Reading a nanobody interface on a lipoyl-binding domain, one change at a time

A tryptophan in a loop is the most distinctive feature of this site. Around it on the target lie acidic side chains, a proline, and strands whose backbone can hydrogen-bond with a partner. The target is a lipoyl-binding domain-containing protein from Bacillaceae, and the sequence shown may be one domain of it. The binder is a nanobody, numbered sequentially along the chain shown rather than by an antibody scheme.

Target sequence: MTKLELITQEWMSQEIVTSPLYGTIEEVLIGTNQRVDEWEPLFIIKNLNGTFQQITVGISGILSKLNVSKNDQITPGFVMAHIIPDK

Starting binder sequence: QVQLAESGGGLVQAGGSLRLSCAASGRTSNILSMGWFRQAPGKERDFVAGILVLEGSTYYADSVKGRFTITRDNYKNTLYLQMDSLKPEDTAVYYCKGVVRNERTGLRDYVWGQGTLVTVSS

Structure prediction before any mutation:
């Protein structure tokens, strides 16, 4: 396999970060191309009952795509971000 | 900014207990989460335990589950690690880590303490 053939074979595996609940994005704590480590907060969500929860993931990697901004409304399963995992 | 100071390390026999403390000072309202990491000689720094400040959720490395307990006193801004049933392989420098909001960027940054040595003798 030559170097010229690698472009089509370099599709990076990505993991998605989904919302677990209904609410609004209170804070976006991470930017595109920034490192993500396990159990560190990425977003703060304001629940419908007015309480706050932090969104984390149990993997490490680089945030490749950010789909939300502050004040966005979200529902369970909404894809907020994509991460290219370290392994 | 936020400053972290660890204490409570020392020498203890296998099967014993220690309690580590990490006092946070400065702009502590910016703290999003805190945790403990450890580094044994010649090894990389490894995650031990963490706590999210807003909801109090806790996480543990598999190697310490059931033996270590992380807690945080919100009024004192102090993080604790109760370490029970200690083993020689727990010997390491233990570091307190804070994940903090950067007020200029709105993004998160890291703060580390200086570390405290825990030695578990067989």
């Amino acid at each position: 396999m030559t170097k010229l053939e690698l472009i089509t074979q370099e599709w990076m595996s990505q993991e998605i970060v989904t919302s677990p609940l209904y609410g609004t994005i209170e804070e976006v704590l991470i930017g595109t191309n920034q490192r993500v480590d396990e159990w560190e907060p990425l977003f703060i969500i304001k629940n419908l009952n007015g309480t706050f929860q932090q969104i984390t993931v149990g993997i490490s990697g680089i945030l490749s795509k950010l789909n939300v901004s502050k004040n966005d409304q979200i529902t369970p399963g909404f894809v907020m971000a994509h991460i290219i995992p370290d392994k | 900014q936020v400053q972290l100071a660890e204490s409570g390390g020392g020498l203890v026999q296998a099967g014993g207990s220690l309690r580590l403390s990490c006092a946070a000072s400065g702009r502590t309202s910016n703290i999003l989460s805190m945790g403990w990491f450890r580094q044994a000689p010649g090894k990389e720094r490894d995650f031990v335990a963490g706590i999210l400040v807003l909801e109090g959720s806790t996480y543990y490395a598999d190697s310490v589950k059931g033996r270590f307990t992380i807690t945080r006193d919100n009024y004192k801004n102090t993080l604790y690690l109760q370490m029970d049933s200690l083993k020689p392989e727990d010997t390491a420098v233990y570091y307190c880590k804070g994940v903090v909001r950067n007020e200029r960027t709105g993004l998160r940054d890291y703060v580390w303490g200086q570390g405290t040595l825990v030695t578990v003798s067989s």

The tryptophan is Trp39, flanked by the target's Asp37, Glu38, Glu40 and Pro41. In the starting model, the binder's Phe47 and Tyr59 rest against it. The binder's third loop, CDR3, brings Lys97 to the target's Glu40, Arg101 to its Glu27, and Arg108 to its Glu40 and Leu29. The second loop, CDR2, lies along the target's Phe52, Gln53 and Gln54.

Every structure and ranking here is inferred by computer, and no binding has been measured. Each candidate is compared with the template, the best design so far, and replaces it only if it ranks higher.

What happens with Val53→Trp + Arg101→Thr, one change in CDR2 and one in CDR3? The candidate ranks lower. Val53 only grazes the target's Gln54, and Trp53 finds no lasting contact. Arg101 forms a salt bridge with the target's Glu27, which Thr101 does not replace. The binder's Leu52 also leaves Gln54. A likely factor is that threonine has no charge to offer Glu27, though the two changes are not separated.

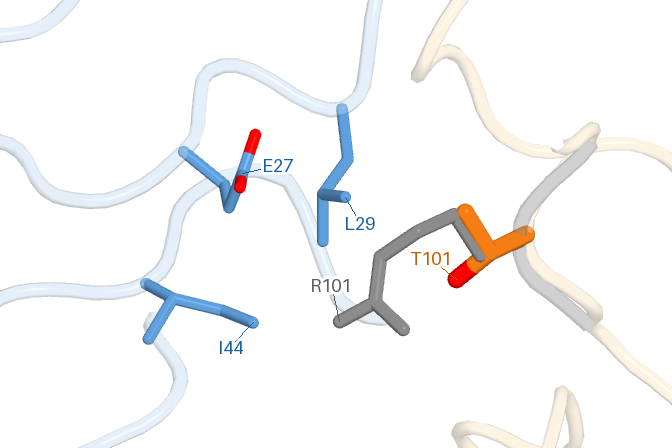
Close-up of Arg101→Thr, old side chain gray and new one orange, with the target's Glu27, Leu29 and Ile44 in blue. Throughout, dashed lines are the polar contacts of just the one model drawn; the discussion ignores those that don't recur across predictions.

How does the template respond to Glu55→Asn in CDR2 + Tyr110→His in CDR3? This candidate ranks higher, and both changes are carried forward. Glu55 touches the target's Gln53 and hydrogen-bonds to the backbone of Gln54; Asn55 does neither. Tyr110 hydrogen-bonds to the target's Asp37 and Glu40, while His110 keeps only the Glu40 bond. Elsewhere, the binder's Leu52 gains Pro41 and its Leu32 loses it. The contacts do not explain the improvement, nor which change brings it.

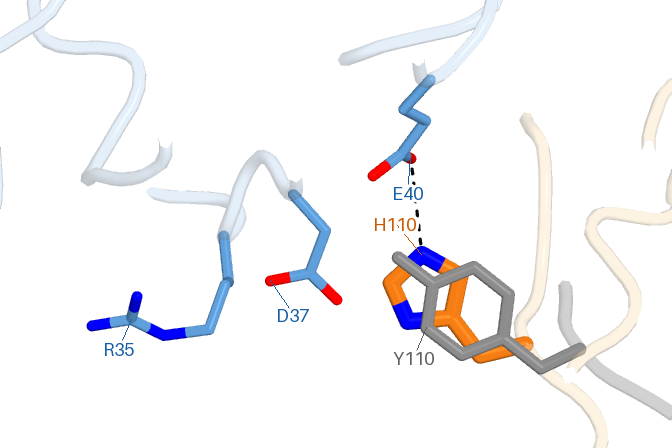
Close-up of Tyr110→His, with the target's Arg35, Asp37 and Glu40 drawn.

Can CDR1 take an acid, with a lysine added in CDR3, as Leu32→Asp + Gly106→Lys? The pair falls far behind in the prediction. Leu32 rests against the target's Leu29, and its backbone hydrogen-bonds to Gln54. Asp32 keeps the backbone bond but loses Leu29. Position 106 grazes the target's Val28 and Leu29 before and after, and the binder's Arg101 loses its salt bridge to Glu27. Perhaps a charged aspartate suits the greasy Leu29 poorly.

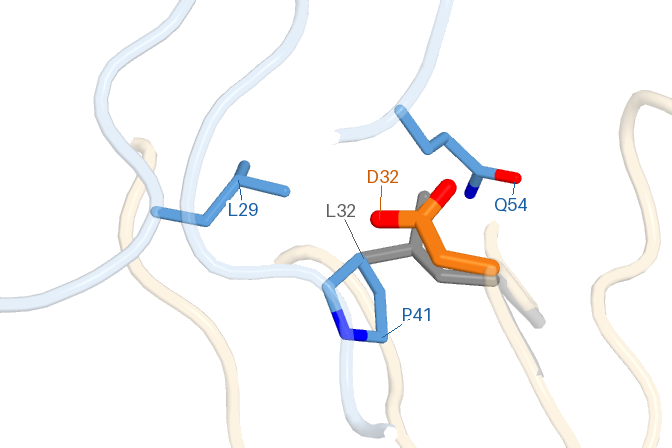
Close-up of Leu32→Asp, with the target's Leu29, Pro41 and Gln54 drawn.

And if both sites receive isoleucine, Leu32→Ile + Tyr59→Ile? The candidate ranks far lower, and the model gives no trustworthy placement from which to read new contacts. In the template, Leu32 meets the target's Leu29, and Tyr59, in CDR2, lies against its Trp39. Isoleucine has no aromatic ring to set against that tryptophan, which may contribute, but the two changes cannot be told apart.

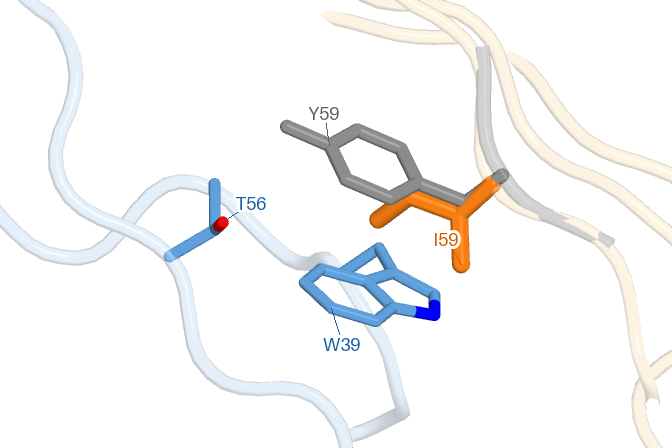
Close-up of Tyr59→Ile, the variant laid onto the earlier design's pose, with the target's Trp39 and Thr56 drawn.

Suppose the change at 59 is to a small polar residue instead: Tyr59→Ser + Gly106→Arg. Where does that land? It ranks lower, by a plain margin. Ser59 still touches the target's Trp39, and Arg106 merely grazes Val28 and Leu29, as Gly106 does. The binder's Leu52 moves from the target's Pro41 to Trp39. Serine's smaller surface may cover the tryptophan less well, but Arg106 could also be responsible.

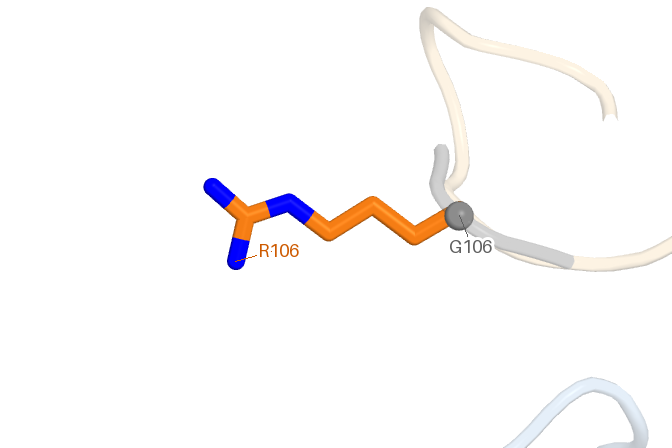
Close-up of Gly106→Arg, the old binder laid onto the new pose, with no target residue close enough to be drawn.

Does one extra carbon matter in CDR3, with Val99→Leu alone? The candidate comes out behind. Leu99 touches the same target residues as Val99, Glu40 and Pro41. The losses are elsewhere in the binder: Leu32 gives up its backbone bond to Gln54, Ser33 its contact with Pro41, and Leu54 its contact with Phe52. A reasonable inference is that the larger side chain disturbs the fit around it.

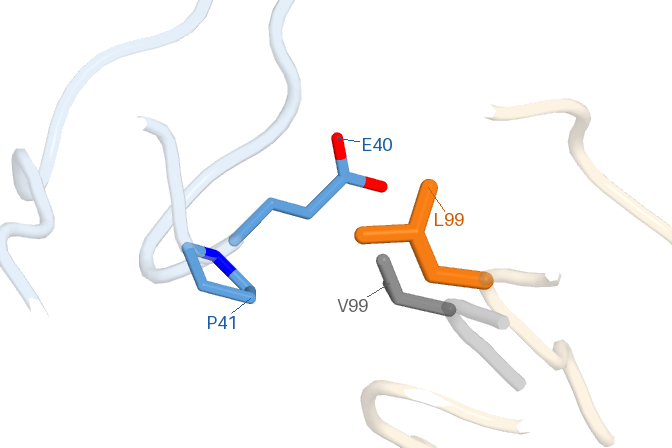
Close-up of Val99→Leu, with the target's Glu40 and Pro41 drawn.

What follows from Tyr59→Val + Arg108→Tyr? The template stays, because this pair ranks far lower and its pose cannot be trusted. Arg108, in CDR3, has much to lose: a salt bridge with the target's Glu40, contact with Leu29, a side-chain hydrogen bond to the backbone of Arg35, and a backbone-to-backbone bond with Leu29. Tyrosine lacks arginine's positive charge, a probable handicap beside Glu40. The loss of Tyr59 from Trp39 is mixed into the same result.

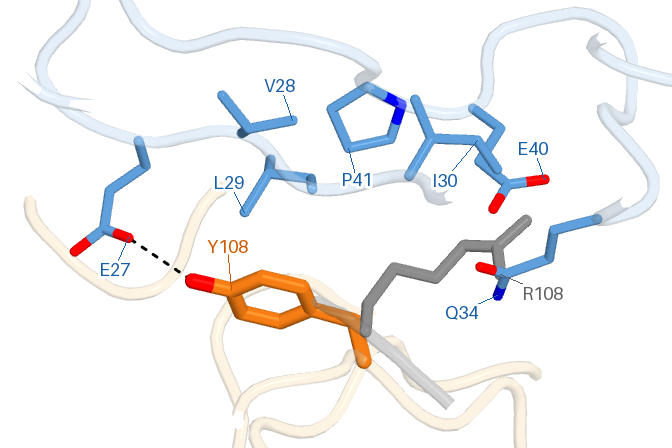
Close-up of Arg108→Tyr, with the target's Glu27, Val28, Leu29, Ile30, Gln34, Glu40 and Pro41 drawn.

Next come two neighbors in CDR2, Val53→Glu + Leu54→Val. Do they help or hurt? Far down the ranking they go, again without a dependable pose. Val53 only grazes the target's Gln54, whereas Leu54 rests on both Phe52 and Gln54. Valine is smaller than leucine and may fill that space less well, although Glu53 could equally be at fault.

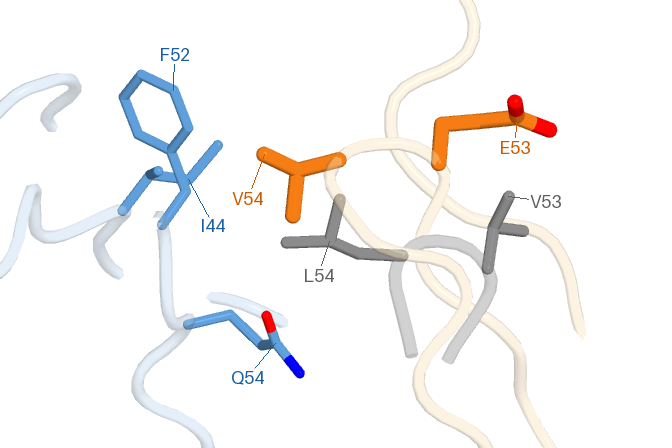
Close-up of Leu54→Val and Val53→Glu, with the target's Ile44, Phe52 and Gln54 drawn.

What if four contact positions change together: Leu32→Tyr + Ser33→Thr + Tyr59→Ser + Val99→Ile? The candidate ranks far lower. Between them, the template's residues touch the target's Leu29, Trp39, Glu40 and Pro41, and the backbone of Leu32 bonds to Gln54. No reliable new placement emerges, so the contacts cannot show which change matters most.

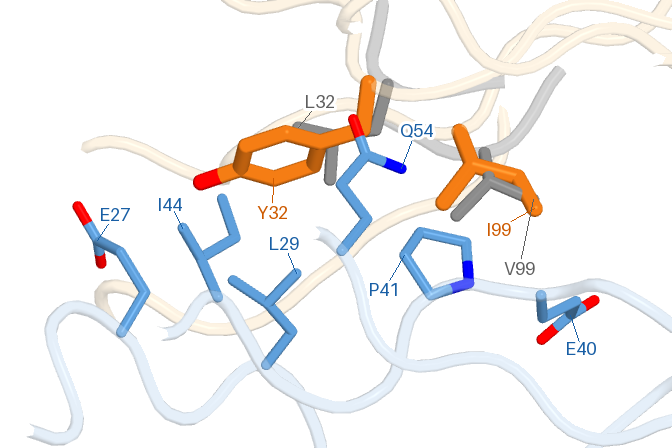
Close-up of Leu32→Tyr and Val99→Ile, with the target's Glu27, Leu29, Glu40, Pro41, Ile44 and Gln54 drawn.

Another set of four is Tyr59→Arg + Arg101→Trp + Arg108→Lys + His110→Tyr. What does the prediction make of it? It ranks far lower, despite a readable pose with many contacts. Arg59 touches the target's Trp39 and adds a salt bridge with Glu38. Lys108 keeps the salt bridge with Glu40, and Tyr110 adds Asp37 and the backbone of Arg35. Trp101, however, meets Leu29 and drops the salt bridge with Glu27. That lost charge pairing may count, but the contacts do not account for so large a fall.

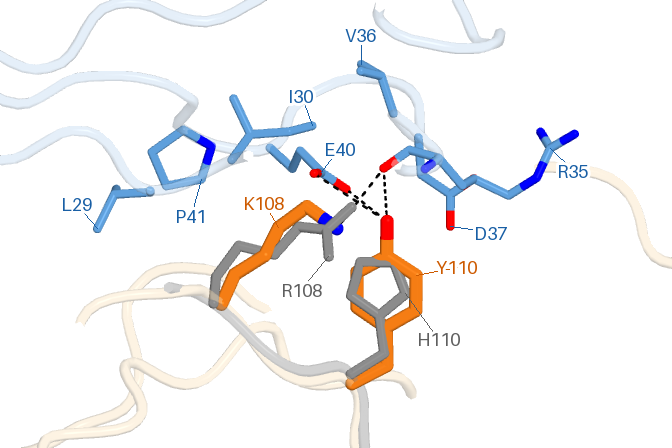
Close-up of Arg108→Lys and His110→Tyr, with the target's Leu29, Ile30, Arg35, Val36, Asp37, Glu40 and Pro41 drawn.

How much depends on the side chain at position 54, if Leu54→Gly is the only change? A great deal, it seems: the candidate ranks far lower. Leu54 rests on the target's Phe52 and Gln54, while Gly54 just grazes Gln54. Glycine has no side chain to cover those residues, the likeliest reason. Here the result belongs to position 54 alone.

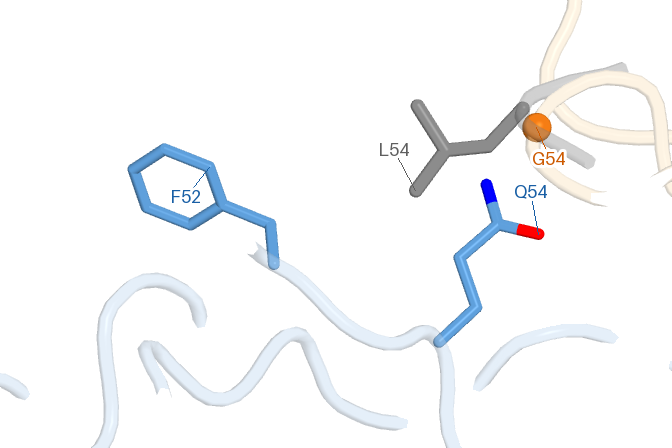
Close-up of Leu54→Gly, with the target's Phe52 and Gln54 drawn.

Position 110 now holds histidine. What does His110→Arg do by itself? The candidate ranks higher and becomes the template. His110 hydrogen-bonds to the target's Glu40. Arg110 forms salt bridges with both Asp37 and Glu40, and its side chain bonds to the backbone of Arg35. The binder's Leu32 also touches Pro41 again. Arginine's positive charge between two acids is the natural explanation.

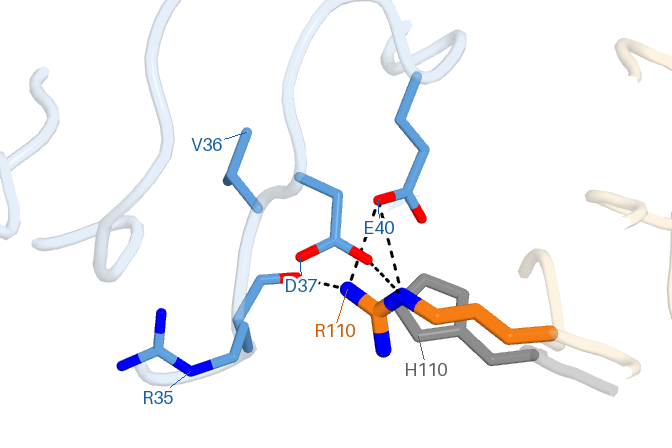
Close-up of His110→Arg, with the target's Arg35, Val36, Asp37 and Glu40 drawn.

Would the template gain or lose from Leu54→Tyr + Arg101→Lys + Leu107→Lys + Arg110→Ala? It gains: the candidate comes out ahead, and all four changes are kept. Tyr54 gives up the target's Phe52 but keeps Gln53 and Gln54, and its side chain hydrogen-bonds to the backbone of Gln54. Lys101 holds the salt bridge with Glu27 and also touches Leu29. Lys107 keeps Leu29, drops Ile30, and bonds to the backbone of Val28. Ala110 touches nothing, so Arg110's salt bridges are gone. The new polar contacts may outweigh that loss, but no single change can claim the credit.

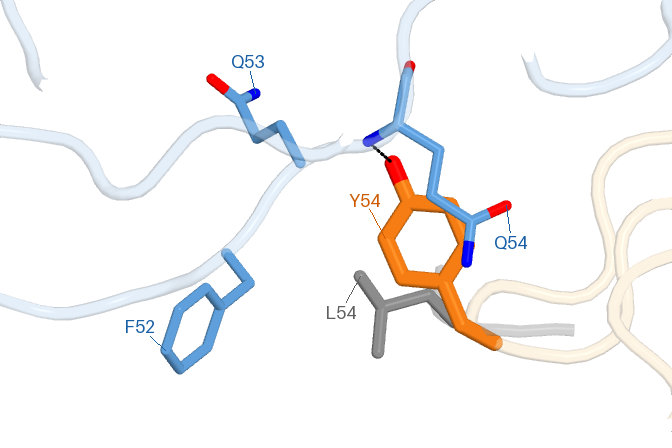
Close-up of Leu54→Tyr, with the target's Phe52, Gln53 and Gln54 drawn.

With that template, what comes of Leu52→Phe + Arg108→Asn? The pair ranks far lower and has no dependable pose. Leu52, in CDR2, touches the target's Pro41 and Thr56. Arg108 holds the salt bridge with Glu40, and its side chain bonds to the backbones of Arg35 and Pro41. Asparagine is polar but uncharged, so it cannot restore the salt bridge; that may be part of the story, with Phe52 the other suspect.

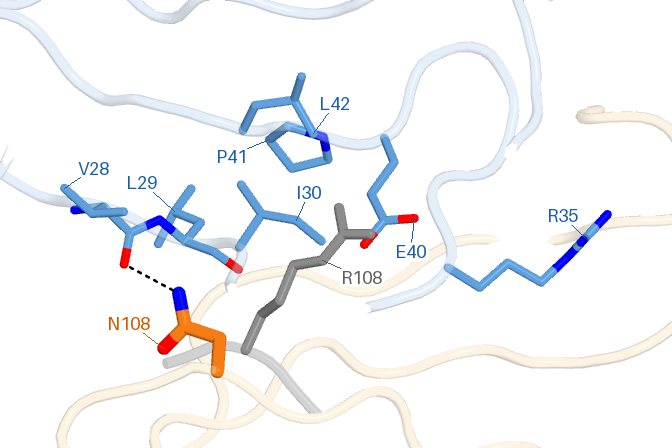
Close-up of Arg108→Asn, with the target's Val28, Leu29, Ile30, Arg35, Glu40, Pro41 and Leu42 drawn.

Is position 108 sensitive in its own right? Arg108→Tyr alone puts the question directly. The candidate ranks far lower, and the model again settles on no clear pose. With nothing else altered, the fall belongs to this change. Tyrosine's lack of positive charge opposite the target's Glu40 is again a plausible cause.

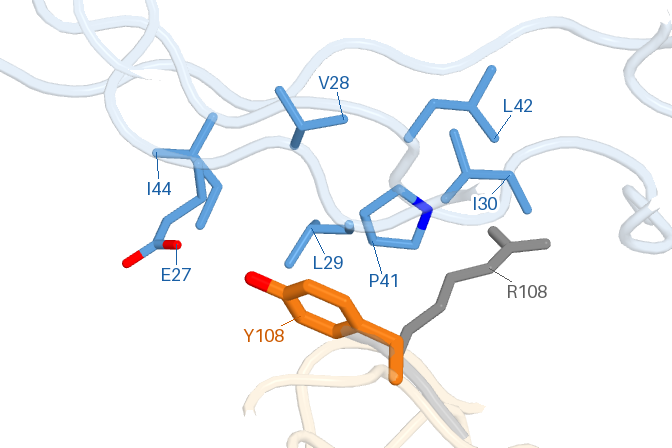
Close-up of Arg108→Tyr, the variant laid onto the earlier design's pose, with the target's Glu27, Val28, Leu29, Ile30, Pro41, Leu42 and Ile44 drawn.

At the other end of CDR3, what does Lys97→Ala do on its own? It sends the candidate far down the ranking, with no reliable pose. Lys97 forms salt bridges with the target's Asp37 and Glu40 and lies against Glu40. Alanine is small and uncharged, so the loss of that charge pairing is the likely reason.

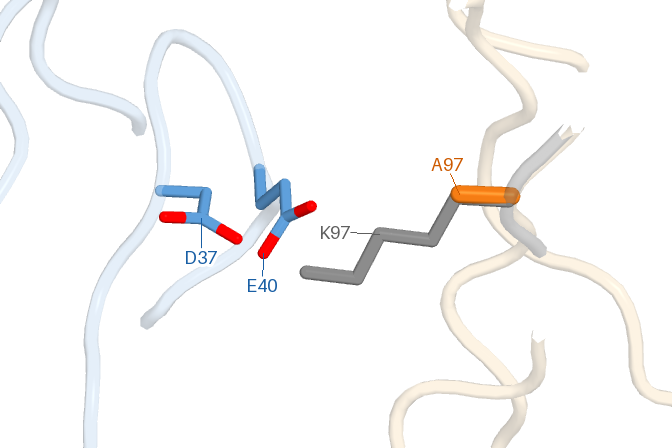
Close-up of Lys97→Ala, the variant laid onto the earlier design's pose, with the target's Asp37 and Glu40 drawn.

Can neighboring CDR3 positions turn greasy, as Lys107→Met + Arg108→Val? The prediction places this candidate far behind, and its new contacts cannot be read. Lys107 bonds to the backbone of the target's Val28 and touches Leu29, next to the Arg108 network already described. Neither replacement carries a charge, which probably hurts at 108; the share due to Met107 is unknown.

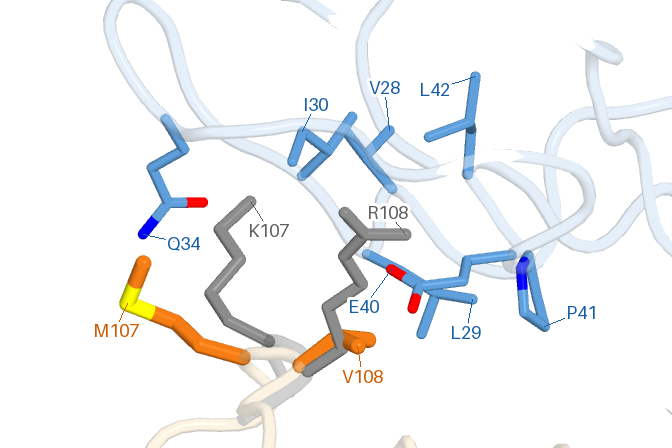
Close-up of Arg108→Val and Lys107→Met, the variant laid onto the earlier design's pose, with the target's Val28, Leu29, Ile30, Gln34, Glu40, Pro41 and Leu42 drawn.

What if position 108 keeps its positive charge, in Ser33→Ile + Arg108→Lys? Still, the candidate ranks far lower, without a trustworthy pose. Ser33, in CDR1, touches the target's Pro41. Because lysine is also positively charged, lost charge cannot explain this result, and the contacts do not say whether Ile33 or Lys108 is to blame.

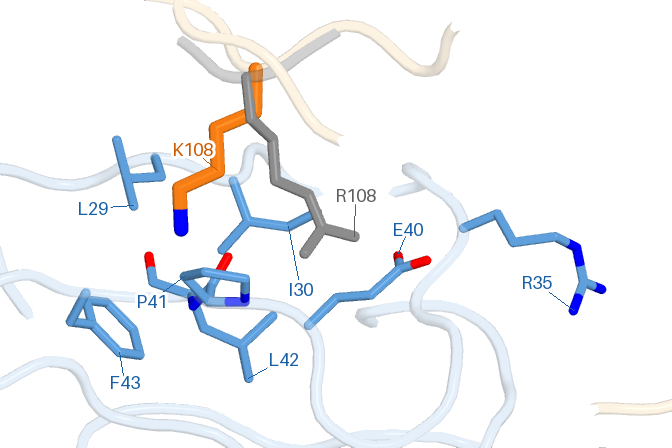
Close-up of Arg108→Lys, the variant laid onto the earlier design's pose, with the target's Leu29, Ile30, Arg35, Glu40, Pro41, Leu42 and Phe43 drawn.

How does the template take Leu32→Ile + Tyr54→Leu + Lys101→Phe + Gly106→Gln? It ranks far lower, and the binder shifts on the target. Ile32 keeps Leu29 and Pro41. Leu54 keeps Gln54 but loses Gln53 and the bond to the backbone of Gln54. Phe101 touches Leu29 without the salt bridge to Glu27, and Gln106 still only grazes the target. The binder's Lys107 loses both its contacts, and Lys97 no longer lies against Glu40. Uncharged phenylalanine facing Glu27 may contribute, but the four changes are not separated.

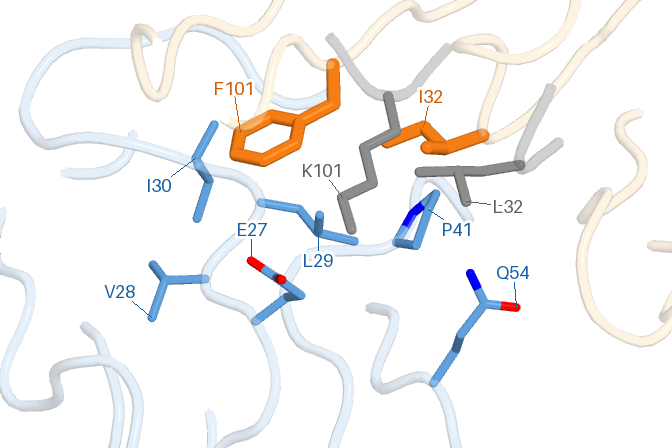
Close-up of Lys101→Phe and Leu32→Ile, with the target's Glu27, Val28, Leu29, Ile30, Pro41 and Gln54 drawn.

The best design is therefore the template carrying Leu54→Tyr, Glu55→Asn, Arg101→Lys, Leu107→Lys and Tyr110→Ala relative to the start. It ranks far higher than the starting design, and its predicted interface is confident.

Best binder sequence: QVQLAESGGGLVQAGGSLRLSCAASGRTSNILSMGWFRQAPGKERDFVAGILVYNGSTYYADSVKGRFTITRDNYKNTLYLQMDSLKPEDTAVYYCKGVVKNERTGKRDAVWGQGTLVTVSS

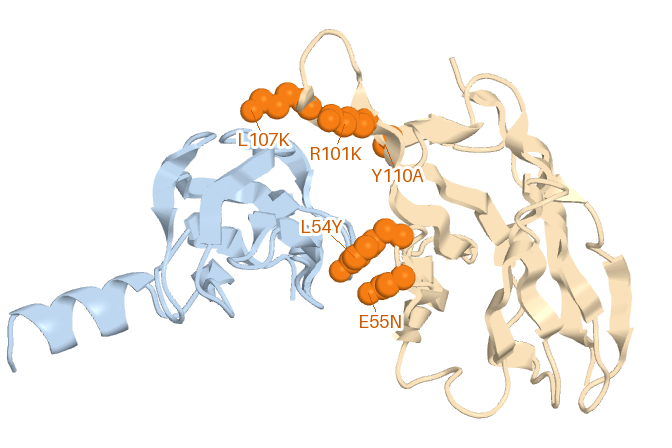
The whole final complex, target pale blue and binder pale orange, with the side chains that differ from the start as orange spheres.

What does this target want from a binder? The predictions favor positive charge in CDR3 facing its acids. Lys97, near Asp37 and Glu40, is costly to lose even alone. Arg108 is the firmest demand: tyrosine fails there by itself, and asparagine, valine and lysine all fail in company, so charge alone may not be enough. At 101, arginine or lysine pairs with Glu27, while every candidate with an uncharged residue there ranks lower, always alongside other changes.

In CDR2, position 54 needs a side chain with real surface. Glycine alone is very costly; leucine serves, and tyrosine belongs to a successful set. Tyr59 against Trp39 looks worth keeping, though its replacements were never tried alone. In CDR3, Val99 is better left than enlarged to leucine. Lys107 appears in the best design, but its own contribution is unproven.

Position 110 is more forgiving. Arginine alone improves on histidine, yet alanine sits in the best design, so a contact there can help without being essential. Leu32, Ser33 and Gly106 are best changed cautiously: every candidate altering them ranks lower, but always with other changes. Above all, the predictions advise against trading the charged CDR3 contacts for neutral ones, and against counting contacts as proof, since one well-connected candidate still ranks far lower.